Editing a nanobody against CutA

We start with a nanobody of 122 residues that sits against CutA, a divalent-cation tolerance protein from Candidatus Buchananbacteria, using all three of its CDR loops. The effects on binding described here come from calculations on modelled structures, and neither the structures nor the effects have been measured.

The target sequence, which may be a single domain of the protein: MLVVINVTCRNRKEATVIARALLKKKLVACVNLAPVDSVYWWENKLVTSRETALACKTVARNVHAAMKLIEQLHSYGVPVITVEKVIANKKALDWAANVTNH

The starting nanobody: QVQLVESGGGSAQPGGSLRLSCAVSGSISGIYRVGWFRQAPGKQRELVARINSINGTINYADSVKGRFTISRDNGWNTVYLQSNSLKPEDSAVYYCNVLKYNEETGIISDYWGQGTQVTVSS

Predicted structure:
């Protein structure tokens, strides 16, 4: 089963560090980085900030270790990390399973 | 490979101030995060304050926000904790912490000092 791990980071530099760390430990098969404008509640005010979103494709067996590494390196006190189970074409699933840890 | 030595602890009256220092020696390359933790008798060690080196983000425990300030010198050789408006509840052993991350190897290394006692009279 292919999964997508999503997290937003303060900036591209942080996102790149986390993406490269995940890939070097073979916890994910690829990471997409995208600039986003985030709108959220902060200290009872509605704020906007620019963040960098990570979408990390991997297989279910690597999710726990990947989330743990993200939490270790993330600059936020409480980063929001979500996981989506996805239907993928067979060759993409096989590739993701082959290039990541067992 | 990194040694951490805390100083500046001691006794204070309620409302007083102390400035804690942590001397960081050895290899400073790869410092990813520095911080202060504390442990009171019978309690678990808790985060007080930390600085992320990548983007300068600072986090404080809710119990110290507005009273404590973490800082460091430009070379990451010294980490400070300015502790103002001290309360008896702040009494604990304070530990300096450094986390290193080697981007080439992926190794994360965690270093701790031996601690300095802070005692605020009741």
């Amino acid at each position: 089963m292919l999964v997508v791990i999503n997290v937003t980071c303060r900036n591209r530099k942080e996102a790149t560090v986390i993406a490269r760390a995940l890939l070097k430990k073979k916890l994910v098969a690829c990471v997409n980085l995208a600039p986003v404008d985030s709108v959220y509640w902060w200290e009872n005010k509605l704020v906007t900030s620019r963040e960098t979103a990570l979408a990390c494709k991997t297989v279910a067996r690597n999710v726990h270790a990947a989330m743990k590494l993200i939490e270790q390196l993330h600059s936020y006190g409480v980063p929001v990390i979500t996981v989506e189970k996805v239907i993928a074409n067979k060759k993409a699933l096989d590739w993701a399973a082959n290039v990541t840890n067992h | 490979q990194v040694q951490l030595v805390e100083s500046g602890g001691g006794s204070a009256q309620p409302g007083g101030s102390l400035r804690l220092s942590c001397a960081v020696s050895g290899s400073i390359s790869g410092i990813y995060r520095v911080g202060w933790f504390r442990q009171a008798p019978g309690k678990q060690r808790e985060l007080v304050a930390r600085i992320n080196s990548i983007n300068g983000t600072i986090n404080y425990a809710d119990s110290v926000k507005g009273r404590f300030t973490i800082s460091r010198d430009n070379g990451w050789n010294t980490v400070y904790l300015q502790s103002n408006s001290l309360k008896p509840e702040d009494s604990a052993v304070y530990y300096c912490n450094v986390l290193k991350y080697n981007e080439e190897t992926g190794i994360i290394s965690d270093y701790w000092g031996q601690g300095t006692q802070v005692t605020v009279s009741s």

Positions run sequentially along each chain, without an antibody numbering scheme. The site consists of two helical stretches of the target, K13 to K25 and Q72 to L73, and the loops beside them. In CDR1, the binder's Y32 rests on target V17 and L73 and hydrogen bonds to the backbone of L73, while its neighbour R33 bonds to the backbone of Q72.

In CDR2, binder R50 bonds to the backbone of target Y76, N52 and T57 lie against S75, and I54 lies against K13 and E14. Binder N55 touches target R10 and bonds to E14 and S75. In CDR3, binder Y101 covers target V17, A21 and L73, and I108 meets Q72 and L73. The backbone of binder E103, E104 and G106 bonds to the target lysines K24 and K25. This design is our first running best, and each mutant is built on and compared with the running best of the moment.

Mutant 1. We change E to M at position 104, in CDR3, and predicted affinity stays about the same. The glutamate bonds to target K24 through its backbone, whereas the methionine only grazes that lysine. Since both the charge and the bond go at no clear cost, this position seems to contribute little. The starting design remains the running best.

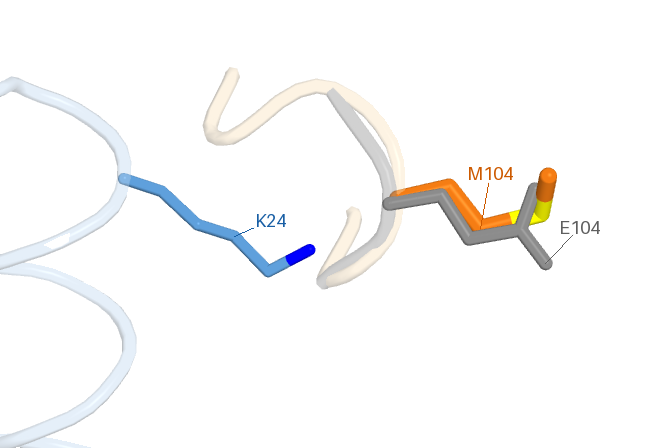
E to M at position 104 beside target K24, with the old side chain in gray, the new one in orange and the target's residues in blue. Here and below, any dashes link polar atoms that lie close in one sampled model; some don't hold up in repeat predictions, and the text doesn't count them.

Mutant 2. With Y to S at position 32 and R to Y at position 33, predicted affinity falls sharply. The model cannot place this nanobody with confidence, so we can reason only from the old contacts. Serine is too small to cover target V17 and L73 as the tyrosine does, and a tyrosine at 33 may not reproduce the arginine's bond to the Q72 backbone. Either loss could be responsible, and we keep neither edit.

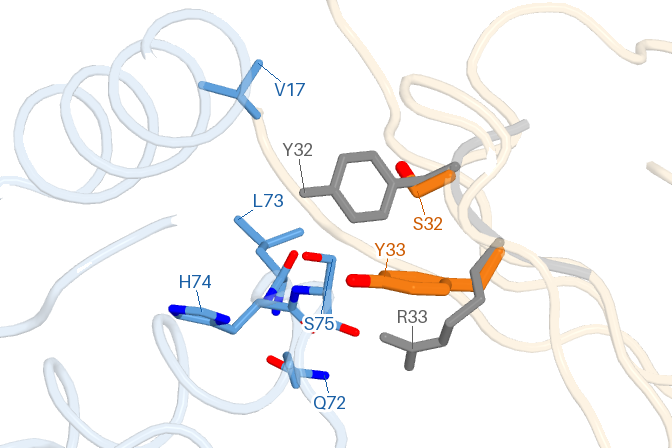
Y to S at position 32 and R to Y at position 33, laid onto the earlier pose with target V17, Q72, L73, H74 and S75.

Mutant 3. Next come R to F at position 33 and R to S at position 50. Predicted affinity falls a long way, and no reliable binding arrangement emerges. The two arginines bond to the target backbone at Q72 and Y76, a job that suits long side chains tipped with hydrogen-bond donors. Phenylalanine has no such donor and serine has little reach, which may explain the result. Both arginines stay.

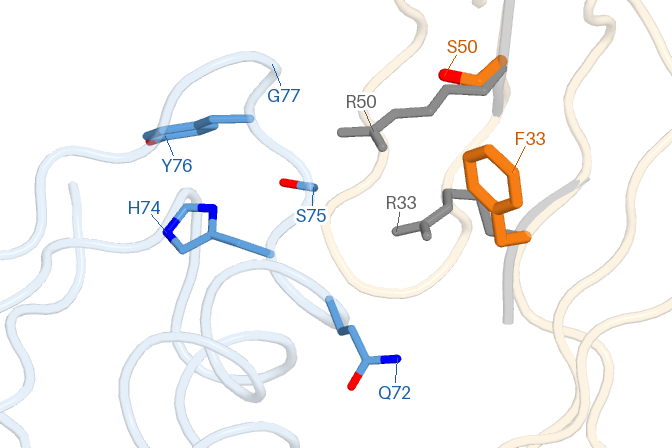
R to F at position 33 and R to S at position 50, laid onto the earlier pose with target Q72 and H74 through G77.

Mutant 4. Changing T to V at position 57 and G to D at position 106 leaves predicted affinity essentially level. Valine keeps the threonine's contact with target S75 and adds R10. Aspartate preserves the backbone bond to target K25, packs against that lysine and forms a salt bridge with it, while binder Y101 loses touch with target A21. An exposed salt bridge often gains little because both charges are already comfortable in water, though the changes might also offset each other. The running best is unchanged.

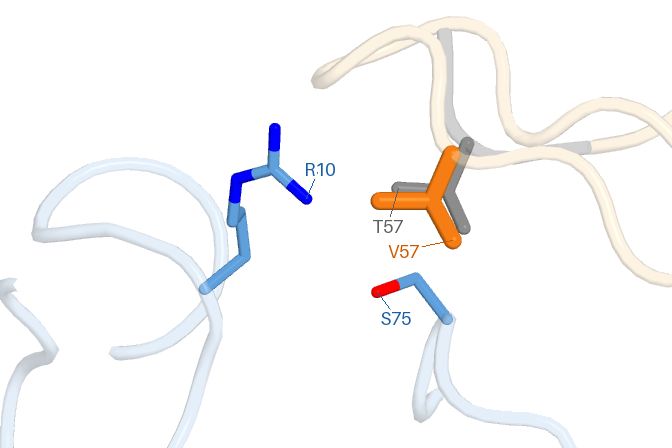
T to V at position 57, with target R10 and S75.

Mutant 5. When we make R to S at position 33 and N to H at position 52, predicted affinity falls. Histidine lies against target S75 just as the asparagine does, but serine has no lasting contact to replace the bond to Q72. Elsewhere, binder R50 loses its bond to target Y76, Y101 comes off L73, and G106 loses its bond to K25. The interface appears to loosen across all three loops, though we cannot say which edit sets this off. We discard both.

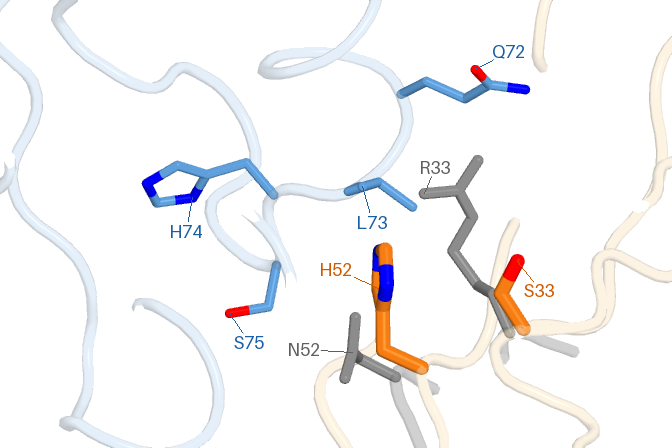
R to S at position 33 and N to H at position 52, with target Q72, L73, H74 and S75.

Mutant 6. This one carries N to T at position 55 and G to L at position 106, and predicted affinity rises. Threonine gives up the asparagine's hydrogen bond to target E14 but keeps the one to S75, and it nestles against R10, E14 and S75. Leucine trades the glycine's backbone bond to target K25 for packing on both K24 and K25, while binder Y101 loses its contact with A21. Lysine has a long hydrocarbon stem beneath its charge, so a greasy side chain can be a good partner. Closer packing plausibly outweighs the lost bonds, although the credit belongs to the pair. Both edits enter the new running best.

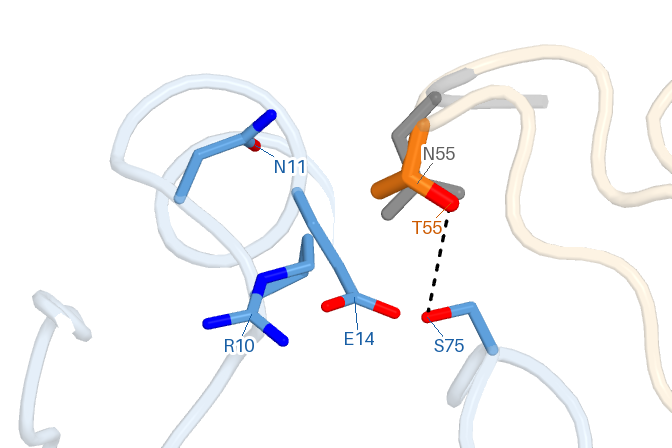
N to T at position 55, with target R10, N11, E14 and S75.

Mutant 7. Now we try I to R at position 54 and L to T at position 106. Predicted affinity falls steeply, and the placement of the binder becomes uncertain. The isoleucine lies along target K13 and E14, and an arginine there would bring positive charge close to K13 and R10, even if E14 could attract it. Threonine offers the stems of K24 and K25 less surface than leucine does. These are possible reasons only, and the running best stands.

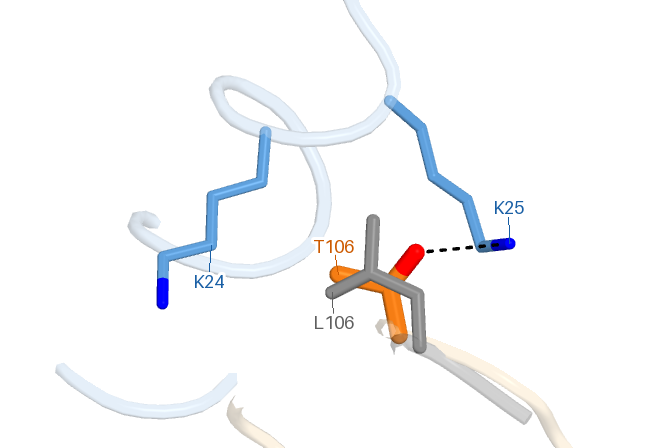
L to T at position 106, with target K24 and K25.

Mutant 8. For Y to F at position 32 together with T to Q at position 57, predicted affinity falls by a wide margin. No trustworthy complex is available to inspect. Phenylalanine keeps the ring that covers target V17 and L73 but lacks the hydroxyl needed for the bond to the L73 backbone. Glutamine, meanwhile, puts a longer and more flexible group where threonine meets S75. Neither edit is carried forward.

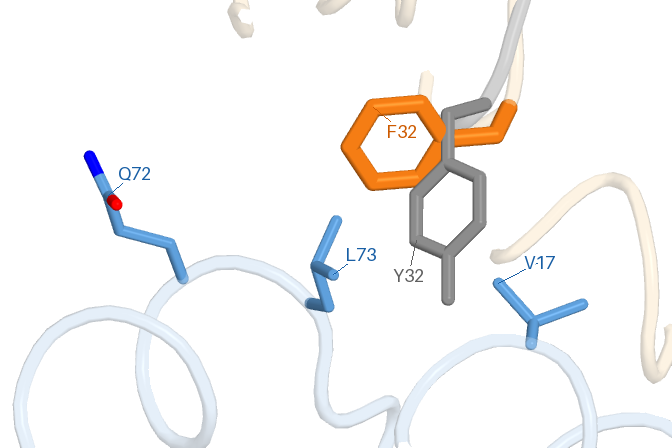
Y to F at position 32, laid onto the earlier pose with target V17, Q72 and L73.

Mutant 9. Here Y to F at position 32 is paired with T to K at position 57, and predicted affinity again falls heavily, with the pose unresolved. The edit shared with the previous mutant points toward the tyrosine hydroxyl and its bond to target L73. It does not settle the matter, because both partners are long polar replacements for the threonine beside S75, and lysine may also be repelled by target R10. We keep Y32 and T57.

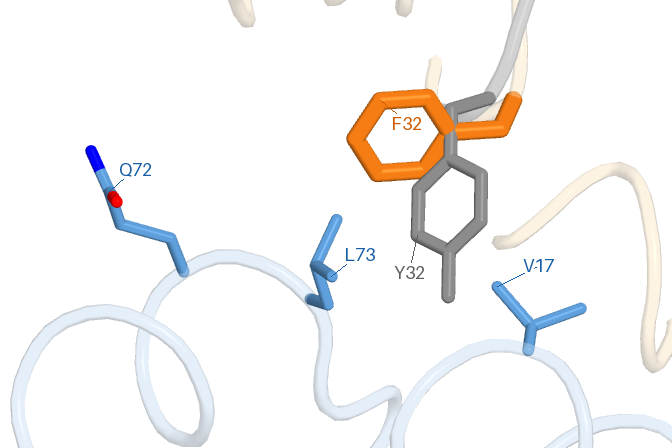
Y to F at position 32, set onto the earlier pose beside target V17, Q72 and L73.

Mutant 10. With the single edit T to W at position 57, predicted affinity rises. Where threonine touches only target S75, tryptophan spreads over R10, W42, S75 and Y76. Its broad ring is well suited to aromatic neighbours and to the flat end of an arginine, and that added surface is the likely source of the gain. Binder R50 loses its bond to the Y76 backbone, so the design can evidently afford that loss here. This mutant becomes the running best.

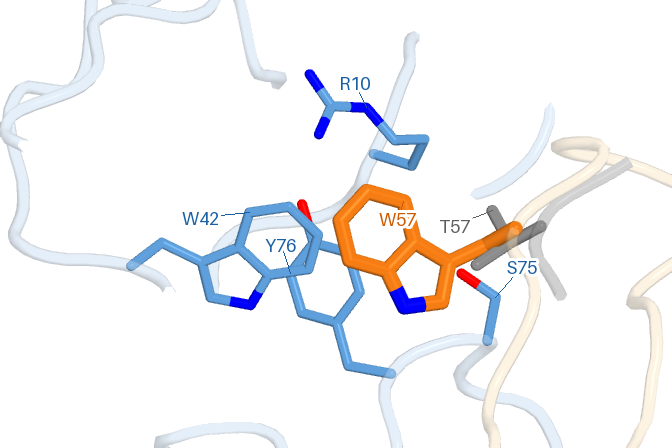
T to W at position 57, with target R10, W42, S75 and Y76.

Mutant 11. We turn to R to N at position 33 and N to D at position 52. Predicted affinity falls markedly, and the model finds no convincing way to seat the binder. Asparagine is probably too short to make the arginine's bond to the backbone of target Q72. Aspartate keeps the shape of the residue lying against S75, but adds a charge that may be costly to bury. We take neither forward.

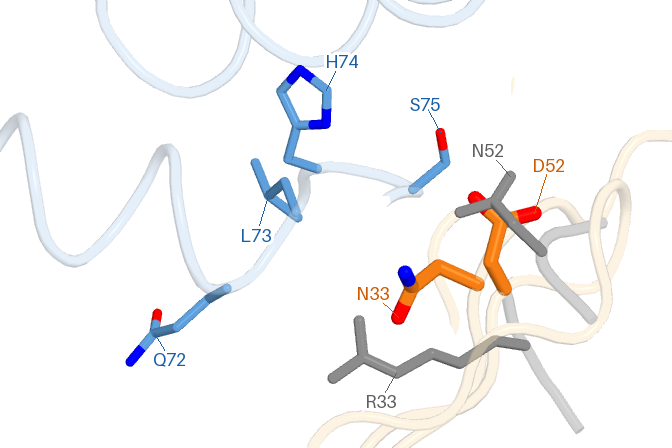
R to N at position 33 and N to D at position 52, with target Q72, L73, H74 and S75.

Mutant 12. After R to V at position 50 and L to R at position 106, predicted affinity falls far below that of the running best. The complex is too uncertain to give new contacts. R50 only brushes target Y76 and G77 at this stage, so its direct contacts hardly explain so large a drop, though it could help support nearby side chains. An arginine at 106 would face the like charges of target K24 and K25, making repulsion a reasonable suspect. The running best holds.

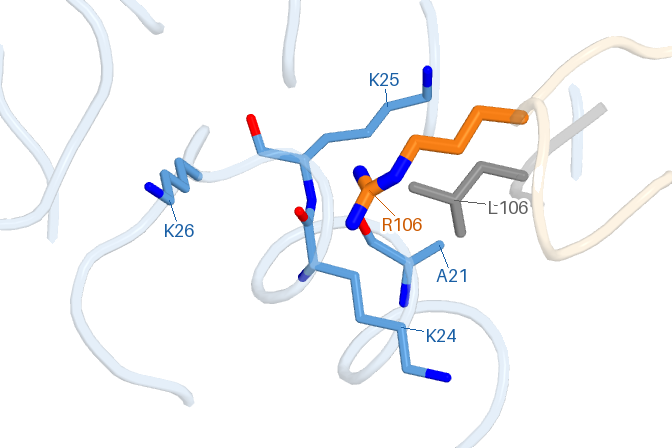
L to R at position 106, laid onto the earlier pose with target A21, K24, K25 and K26.

Mutant 13. The edits are I to L at position 54 and T to H at position 55, and predicted affinity falls. Leucine meets target K13 and E14 as isoleucine does. Histidine still touches R10 and E14 and bonds to S75, and it adds a bond to E14 while losing the threonine's packing on S75. Binder I108 also picks up contact with target L73. These contacts do not readily explain the decline, although the compact, branched originals may simply fit better. I54 and T55 stay.

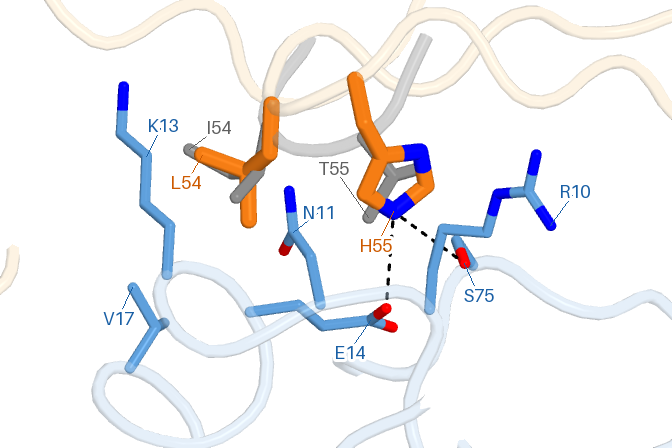
I to L at position 54 and T to H at position 55, with target R10, N11, K13, E14, V17 and S75.

Mutant 14. We combine W to V at position 57 with L to F at position 99, and predicted affinity rises. Valine holds on to target R10 and S75 but gives up W42 and Y76, and binder R50 regains its bond to the Y76 backbone. In CDR3, the leucine has no stable contact with the target, whereas phenylalanine reaches L73, a hydrophobic side chain that suits its ring. That contact and the restored bond may together more than repay the lost tryptophan surface, but we cannot separate their effects. Both edits pass into the running best.

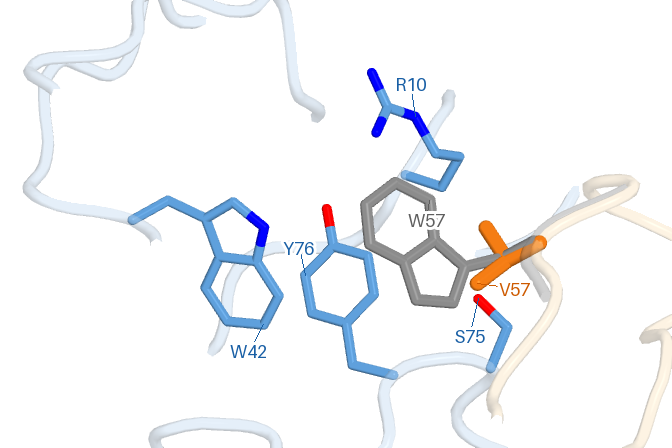
W to V at position 57, with target R10, W42, S75 and Y76.

Mutant 15. With Y to T at position 32 and N to L at position 52, predicted affinity falls sharply and the binder has no well-defined placement. Threonine is unlikely to span target V17 and L73 or to bring its hydroxyl as far as the L73 backbone. Leucine puts a purely nonpolar group where asparagine lies against the polar S75. Either could be to blame, and both are dropped.

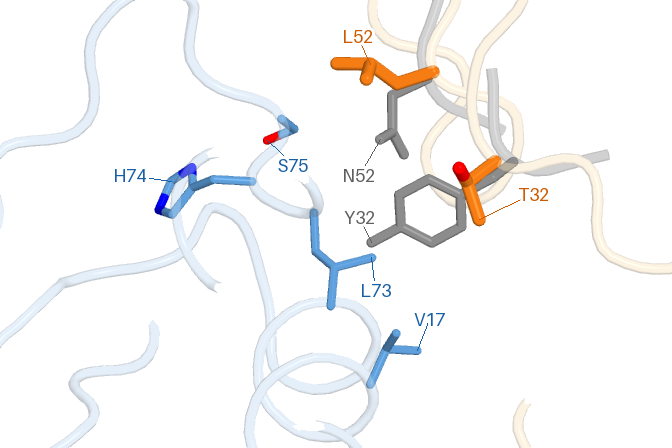
Y to T at position 32 and N to L at position 52, with target V17, L73, H74 and S75.

Mutant 16. We make Y to L at position 32 and I to L at position 108. Predicted affinity falls greatly, once more without a dependable pose. Leucine at 32 is hydrophobic, but it has neither the tyrosine's ring nor a means of bonding to the backbone of target L73. The edit at 108 only rearranges the branching of a side chain that rests on Q72, so we suspect position 32 without being able to isolate it. The running best is retained.

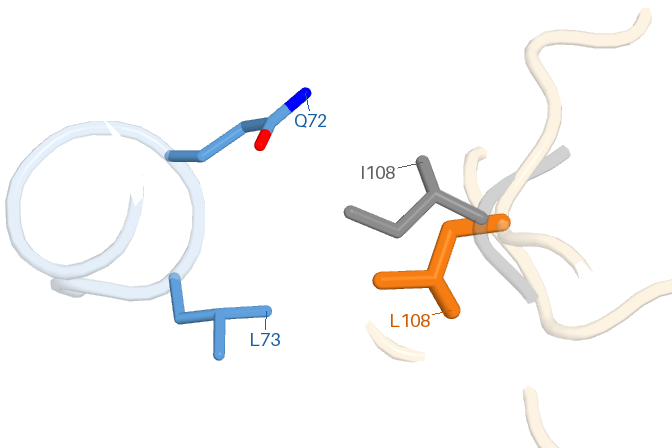
I to L at position 108, laid onto the earlier pose with target Q72 and L73.

The best design overall is mutant 14, whose predicted affinity is far above that of the start and whose interface is modelled with confidence. Its net edits are N to T at position 55, T to V at position 57, L to F at position 99 and G to L at position 106. In its model, binder N59 also bonds to the backbone of target S75 and G77, and binder E103 lies against V17.

Its sequence: QVQLVESGGGSAQPGGSLRLSCAVSGSISGIYRVGWFRQAPGKQRELVARINSITGVINYADSVKGRFTISRDNGWNTVYLQSNSLKPEDSAVYYCNVFKYNEETLIISDYWGQGTQVTVSS

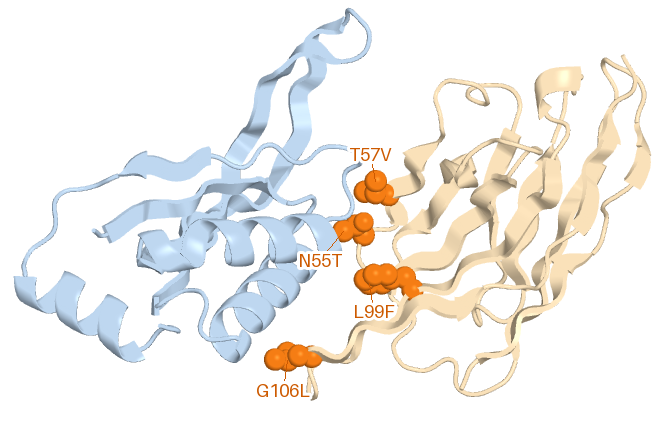
The whole final complex, with the target in pale blue, the binder in pale orange and the side chains that differ from the start as orange spheres.

So what does this target want? The predictions favor aromatic cover over its V17 and L73, supplied by binder Y32, F99 and Y101, along with hydrogen bonds to its backbone from Q72 to G77, supplied by Y32, R33, R50 and N59. Every mutant that replaces Y32, R33, R50 or N52 loses predicted affinity, though each carries a second edit, so keeping all four is the cautious reading.

Around target R10, K13, E14 and S75, the predictions favor compact, branched side chains, with isoleucine at binder position 54 and threonine at 55. Position 57 accepts either valine or a broad tryptophan. Against target K24 and K25 they favor a leucine at 106 that packs on the lysines, while position 104 appears tolerant. They count against adding positive charge at 54, 57 or 106, near the target's own basic residues, although that evidence also comes from paired edits. An extra salt bridge or hydrogen bond is no guarantee of higher predicted affinity, and each computed gain here comes with new packing.